# Side-chain swaps in a nanobody modeled against MelA

The target is the VOC domain of protein MelA from Shewanella colwelliana.

Target sequence: GIEFTEFATPDLDFMHKVFIDFGFSKLKKHKQKDIVYYKQNDINFLLNNEKQGFSAQFAKTHGPAISSMGWRVEDANFAFEGAVARGAKPAADEVKDLPYPAIYGIGDSLIYFIDTFGDDNNIYTSDFEA

Starting nanobody, numbered sequentially along the chain: EVQVVESGGGLVQPGGSLRLSCAASGFPPTSIVAIIGWYRQAPGNQHERVAIILRDGETNYPDSVKGRFTISRDNAKNTGYLQMNSLKSEDTAVYYCATLIRDSSNRYSQYWGQGTQVTVSS

This is the structural model for those sequences.
């Protein structure tokens, strides 16, 4: 299943308001990157405000859009290595804003493989702070 | 500094064989060479993948080389090998080794060798 959806936008304040109006709660901010975590029930949204890097360039090229998704897998390394072996293009570490293995997807968006999810041990408790 | 070094290229007659080697070094012992792959490029053409091997030994080949080329690896030496048999003039290209290396934080980086020329000619 999908663990998160990450949005890139040239207009952060507008997208924030849209998320709040649709019932999302702003919960956390990433420890190292300018990325804000929003949640509504089991739906996790990330709003990326980095000025440079993948998300910034994606927003510049495509406008406001979904720049990446996190897919739930049992073993992120196994899933990533298998995808690359079958021809997927790996995203280089210096390209990614998040430290998870990723490939390029539709429209040059990123697909991250996430194997830590659930109530107590998930990326939002390890990599984000209040 | 990570280095990927190819060797074993050269001139061979049609129907002949060559064995290419790809040695990866210059990374901490906590890093793992996850994937070793061989690619080739003839003048005027794009890179073509010719063989991939995962750390567990799983392999993938395109139809153009299947049954003629065999990729293998020695994990203790961080070295990959490409055995090329029944070579054809169409196999003439620069062959590149690419490695995908996973560090202790589960981050991946890709490194390419300098390329080695393989020429199949009478």
């Amino acid at each position: 299943g999908i663990e998160f959806t990450e949005f890139a936008t040239p207009d952060l304040d507008f997208m924030h308001k849209v998320f709040i109006d649709f019932g999302f709660s702003k919960l956390k901010k990433h420890k190292q990157k300018d990325i804000v975590y929003y949640k509504q029930n089991d739906i996790n949204f990330l709003l990326n405000n980095e000025k440079q890097g993948f998300s910034a360039q994606f927003a510049k090229t495509h406008g406001p859009a979904i720049s990446s998704m996190g897919w739930r897998v049992e073993d992120a390394n196994f899933a990533f290595e298998g995808a690359v072996a079958r021809g997927a293009k790996p995203a280089a570490d210096e390209v990614k804003d998040l430290p998870y293995p990723a490939i390029y997807g539709i429209g040059d968006s990123l697909i991250y493989f996430i194997d830590t999810f659930g109530d107590d041990n998930n990326i939002y408790t390890s990599d984000f702070e209040a | 500094e990570v280095q990927v070094v190819e060797s074993g290229g050269g001139l061979v007659q049609p129907g002949g064989s060559l064995r290419l080697s790809c040695a990866a070094s210059g990374f901490p012992p906590t890093s793992i060479v996850a994937i070793i792959g061989w690619y080739r490029q003839a003048p005027g053409n794009q890179h073509e993948r010719v063989a991939i091997i995962l750390r567990d030994g799983e392999t993938n080949y395109p139809d153009s080389v299947k049954g003629r080329f065999t990729i293998s690896r020695d994990n203790a030496k961080n070295t990959g090998y490409l055995q090329m048999n029944s070579l054809k003039s169409e196999d003439t290209a620069v062959y590149y080794c690419a490695t995908l290396i996973r560090d202790s934080s589960n981050r991946y980086s890709q490194y390419w060798g300098q390329g080695t020329q393989v020429t199949v000619s009478s």

All structures and effects on binding are a prediction model's best guesses, and none has been measured.

## 1. L54→M and Y108→G

Binder L54 in CDR2 rests on target A85. Binder Y108 in CDR3 hydrogen-bonds to target N77 and E81 and also lies against F80 and P101. The modeled swaps appear to impair binding severely. The mutant has no reliable placement, plausibly because glycine removes tyrosine's broad contact, though the methionine may contribute. The starting design remains the current lead.

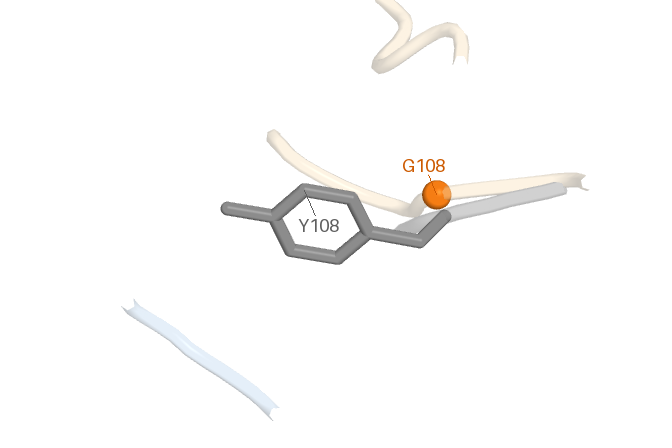
Y108→G, with the old binder overlaid on the new pose and no target residue near enough to draw; close-ups show old side chains gray, new ones orange and target residues blue. Each close-up shows one of several predicted models, with close polar atoms joined by dashes; the discussion ignores those that don't recur across predictions.

## 2. A34→H and I35→H

In CDR1, binder A34 grazes target E81, and I35 sits against target E81 and V84. With both swapped to histidine, the binder may well bind far less avidly. No dependable complex emerges, perhaps because adjacent polar rings fit poorly against the target helix.

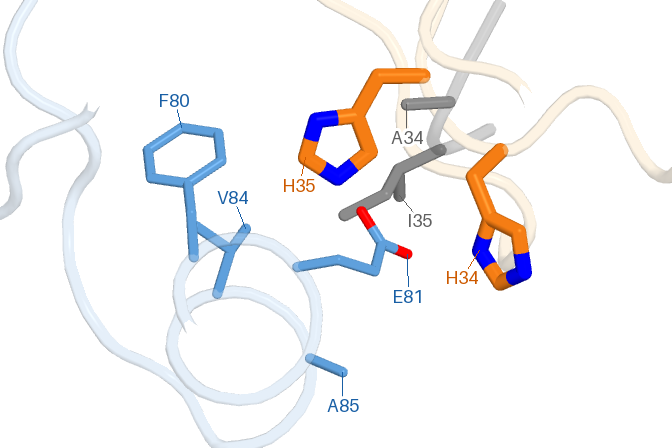
I35→H and A34→H with target F80, E81, V84 and A85.

## 3. N60→G and N106→Y

Binder N60 in CDR2 brushes target A85, while N106 in CDR3 hydrogen-bonds to target N77. Given these swaps, the model would expect diminished binding. The mutant's position is uncertain; crowding near target N77 or a looser CDR2 could be responsible.

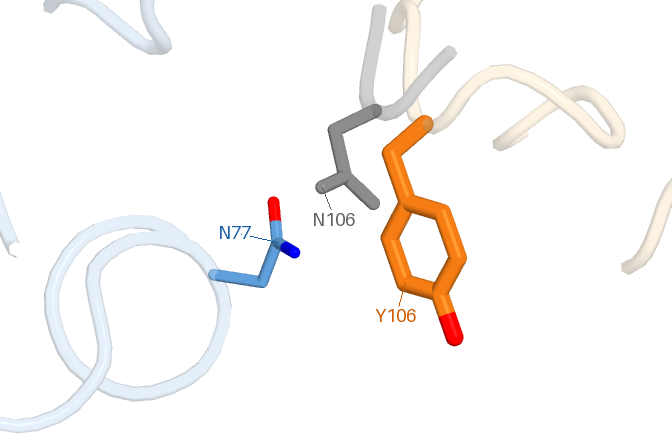
N106→Y with target N77.

## 4. I35→R and I52→T

Binder I35 contacts target E81 and V84, and I52 in CDR2 contacts target A85. This pair is predicted to impair binding greatly, and no convincing pose results. A charged residue and a smaller polar one probably cover target V84 and A85 poorly, despite the nearby acidic E81.

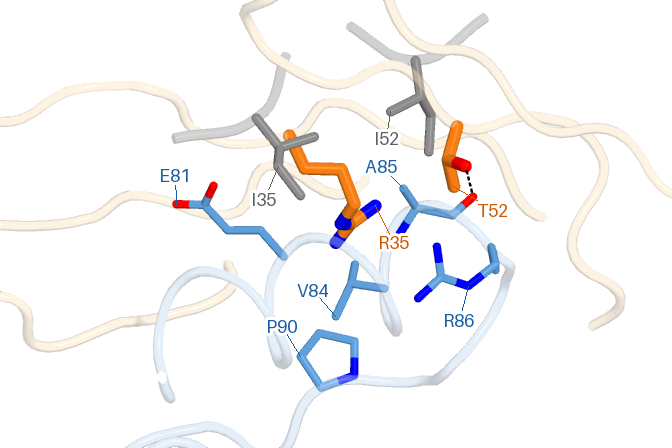
I35→R and I52→T with target E81, V84, A85, R86 and P90.

## 5. L100→F

Binder L100 in CDR3 leans on target F80. With phenylalanine here, the binder is predicted to bind more avidly, and this mutant becomes the current lead. The ring keeps target F80 and reaches P90 and A92, while binder N106 settles against target N77. Wider nonpolar contact is the likely benefit in this setting.

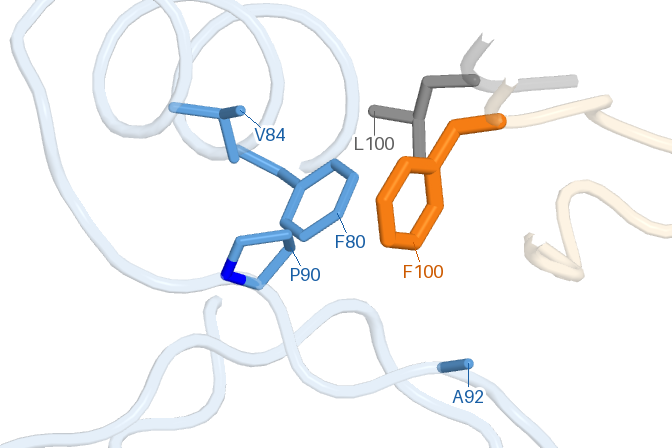
L100→F with target F80, V84, P90 and A92.

## 6. I52→Q, F100→M and S109→N

In the current lead, I52 touches target V84 and A85, F100 touches target F80, P90 and A92, and CDR3 residue S109 hydrogen-bonds to target E94. Given these swaps, the model would expect weaker binding.

Q52 loses target V84, M100 loses target A92, and N109 only skims target D93. Binder R55 gains a salt bridge to target E81 as neighboring contacts rearrange. Reduced nonpolar contact and the lost E94 bond may outweigh that gain, but no single swap can be blamed.

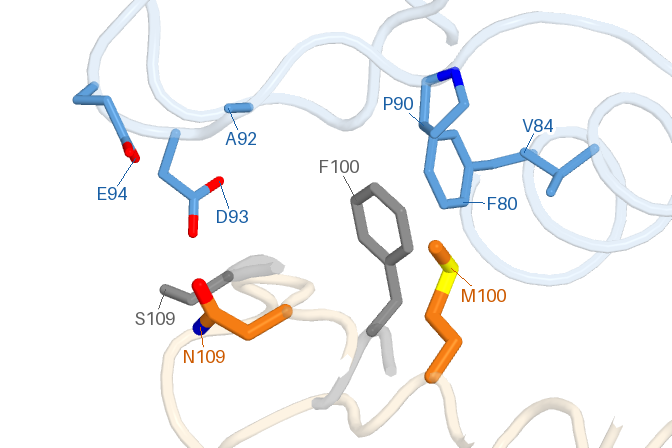
F100→M and S109→N with target F80, V84, P90, A92, D93 and E94.

## 7. A34→R, L54→H and R107→S

Binder A34 lies just within reach of target E81, L54 rests on target E81 and A85, and R107 in CDR3 meets target D93. Modeled together, the swaps appear to impair binding sharply. The mutant cannot be placed reliably. Crowding at the helix and lost contact with target D93 are both possible causes.

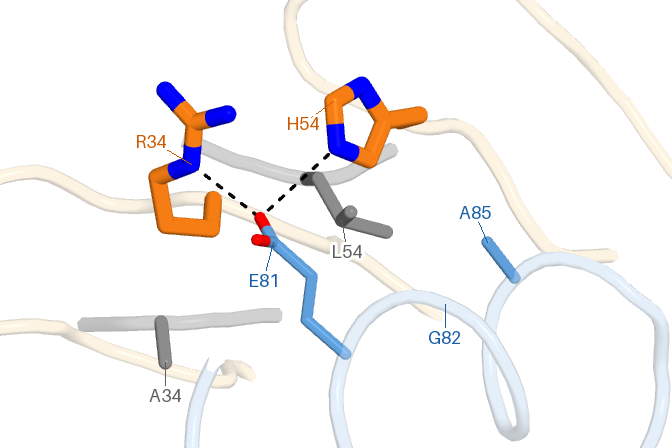
L54→H and A34→R with target E81, G82 and A85.

## 8. Q110→E

Binder Q110 in CDR3 makes only glancing contact with target A92 and E94. With glutamate, the binder is expected to bind much as before, and the swap is not adopted here. E110 stays equally peripheral, which probably explains why its charge is tolerated. Binder I52 loses contact with target A85 at no evident cost.

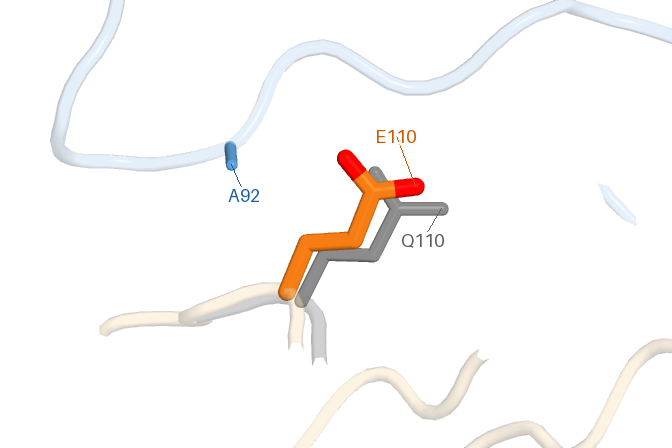
Q110→E with target A92.

## 9. R102→N, R107→G and S109→G

In CDR3, binder R102 touches target N77 and forms a salt bridge with E81. Binder R107 and S109 engage target D93 and E94, respectively. Given these swaps, the model would expect greatly diminished binding. It finds no trustworthy pose, possibly because the loop loses positive charge facing an acidic surface while becoming more flexible.

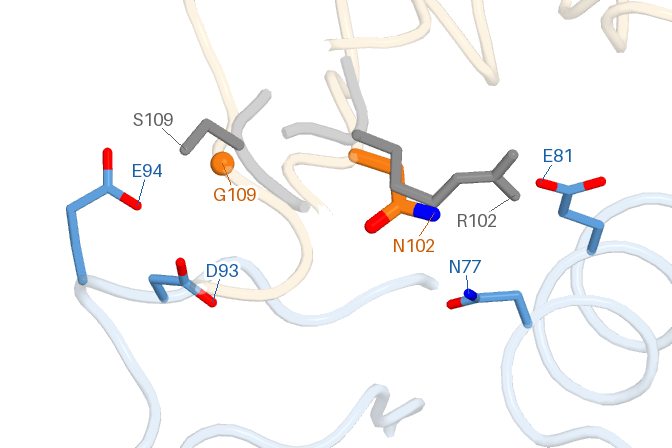
R102→N and S109→G with target N77, E81, D93 and E94.

## 10. Y108→F, S109→G and Q110→L

Binder Y108 hydrogen-bonds to target N77 and E81, contacts F80 and P101, and pairs backbone to backbone with D93. Binder S109 bonds to target E94, and Q110 grazes target A92 and E94. The modeled mutant appears to bind far more weakly and has no well-defined position. Losing the hydroxyls at 108 and 109 is a plausible cause, though the leucine's effect cannot be separated.

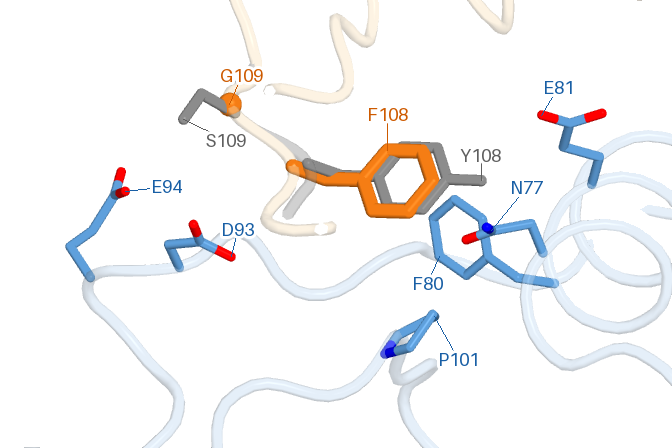
Y108→F and S109→G with target N77, F80, E81, D93, E94 and P101.

## 11. L54→Y and Q110→N

Binder L54 sits on target E81 and A85, while Q110 skims target A92 and E94. With these swaps, the binder may well bind much less avidly. The predicted complex is too uncertain to yield contacts. Since position 110 tolerates glutamate, suspicion falls more on the bulky tyrosine, which is not tested alone.

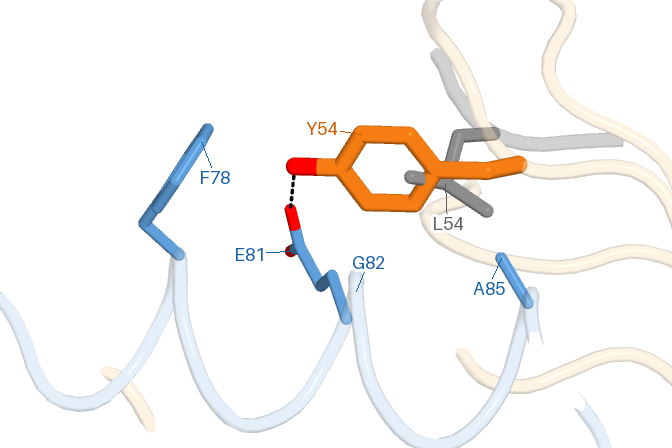
L54→Y with target F78, E81, G82 and A85.

## 12. N106→G and Q110→E

Binder N106 touches and hydrogen-bonds to target N77, and Q110 borders target A92 and E94. Given this pair, the model would expect improved binding, and both swaps enter the current lead.

G106 bonds to target N77 through its backbone, E110 remains marginal, and binder framework residue R49 loses target G87. Because Q110→E alone is neutral, the glycine probably supplies the gain, alone or in combination. It may let the loop turn more easily while still holding N77.

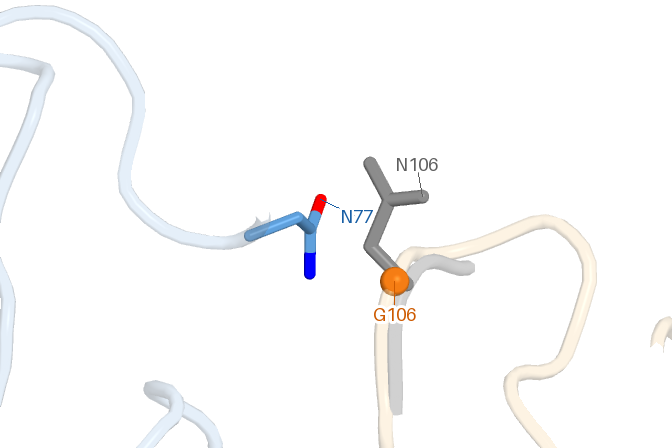
N106→G with target N77.

## 13. F100→L

Binder F100 lies against target F80, P90 and A92. The return to leucine is modeled here and appears to leave binding essentially unaffected, so F100 stays. L100 now contacts target F80, V84 and P90, although binder R102 slips off target N77. Leucine covers more than it does in the starting design, suggesting that the ring's advantage depends on the surrounding loop.

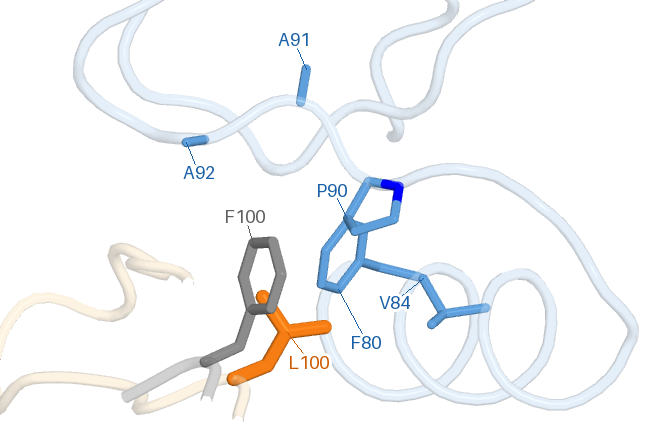
F100→L with target F80, V84, P90, A91 and A92.

## 14. R102→H, G106→L and E110→R

Binder R102 touches target N77 and pairs with E81, the G106 backbone bonds to target N77, and E110 brushes target A92 and E94. With these swaps, the binder is predicted to bind far less avidly. No credible pose remains. Histidine likely fails to preserve the salt bridge and leucine may strain the turn, but their shares are unresolved.

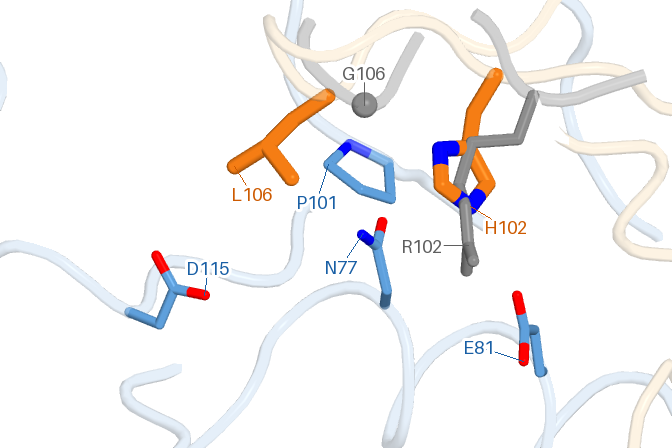
G106→L and R102→H with target N77, E81, P101 and D115.

## 15. I35→F, I52→W and R107→H

Binder I35 touches target E81 and V84, I52 touches target V84, and R107 forms a salt bridge with target D93. Given these swaps, the model would expect slightly improved binding, and all three join the current lead.

The pose shifts. F35 adds target A85, W52 lies on target A85 and R86 and hydrogen-bonds to the A85 backbone, and H107 hydrogen-bonds to target D93. Binder A34 closes on target E81, L54 moves from target E81 and A85 to F78 and G82, and R49 loses its bond to the target V84 backbone. The larger rings may cover the helix better, with the lost contacts limiting the gain.

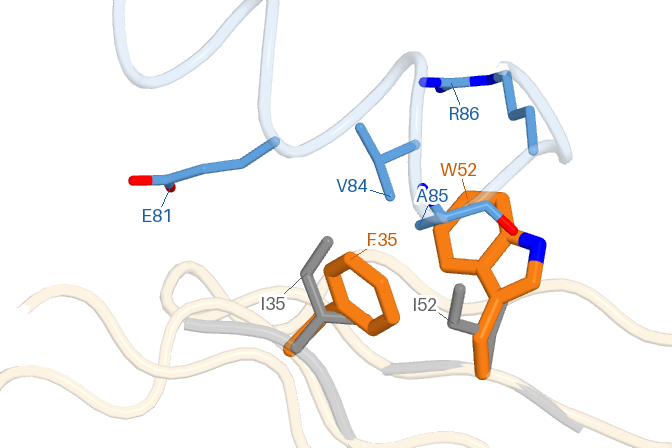
I35→F and I52→W with target E81, V84, A85 and R86, the old binder overlaid on the new pose.

## 16. W52→D and Y108→M

Binder W52 engages target A85 and R86, while Y108 rests on target F80 and hydrogen-bonds to E81. In the model, these swaps appear to impair binding severely, leaving no reliable complex. Both remove an aromatic surface and a hydrogen-bond donor, and either loss could be decisive.

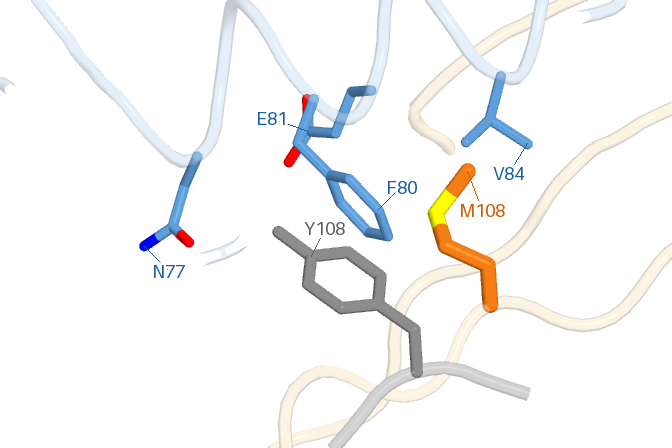
Y108→M with target N77, F80, E81 and V84.

## 17. H107→R

Binder H107 touches and hydrogen-bonds to target D93. With arginine restored, the binder is expected to bind about as before, so H107 stays. R107 forms salt bridges with target D93 and E94, and binder R49 gains contact with target R86. Either residue seems to suit this acidic patch, suggesting that mutant 15 owes its slight gain to F35, W52 or both.

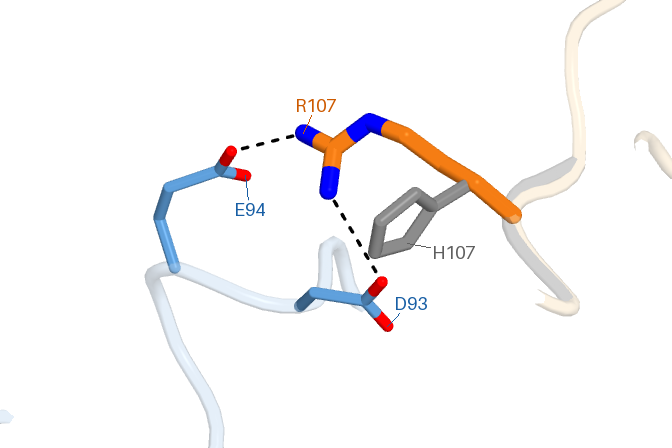
H107→R with target D93 and E94.

## Final design and target preferences

The best design is mutant 15, which carries I35→F, I52→W, L100→F, N106→G, R107→H and Q110→E. Its predicted binding is far better than that of the start, and its modeled interface is moderately confident.

Final sequence: EVQVVESGGGLVQPGGSLRLSCAASGFPPTSIVAFIGWYRQAPGNQHERVAWILRDGETNYPDSVKGRFTISRDNAKNTGYLQMNSLKSEDTAVYYCATFIRDSSGHYSEYWGQGTQVTVSS

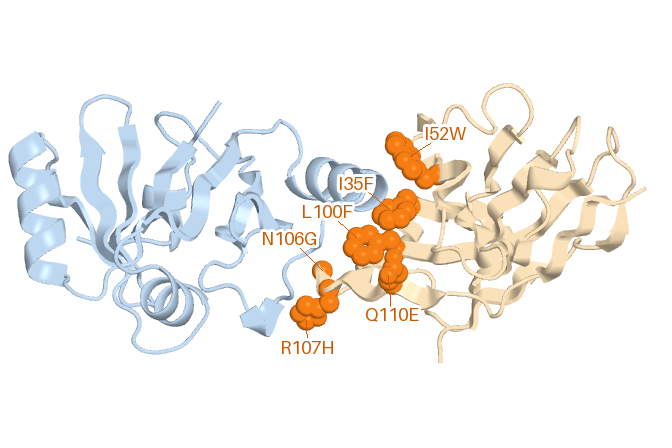
The final complex, with the target pale blue, the binder pale orange and side chains that differ from the start as orange spheres.

The predictions favor nonpolar cover along the target helix from N77 to R86. Binder F35 and W52 supply aromatic surface around target A85, A34 and L54 fit against the helix, and phenylalanine at 100 meets target F80 and V84. Leucine does about as well at 100 in the one test with G106 and E110 present.

They also favor polar partners for the target's charges. Target E81 takes salt bridges from binder R55 and R102 and a hydrogen bond from Y108, target R86 pairs with binder E58, and target D93 accepts histidine or arginine at binder 107. Glycine appears to suit position 106, while 110 tolerates glutamine or glutamate.

The predictions disfavor mutants that replace binder R102, Y108 or S109, enlarge A34, put rings at 54, or place strongly polar side chains at 35 or 52. These warnings all come from combined swaps, so each is tentative for the individual position.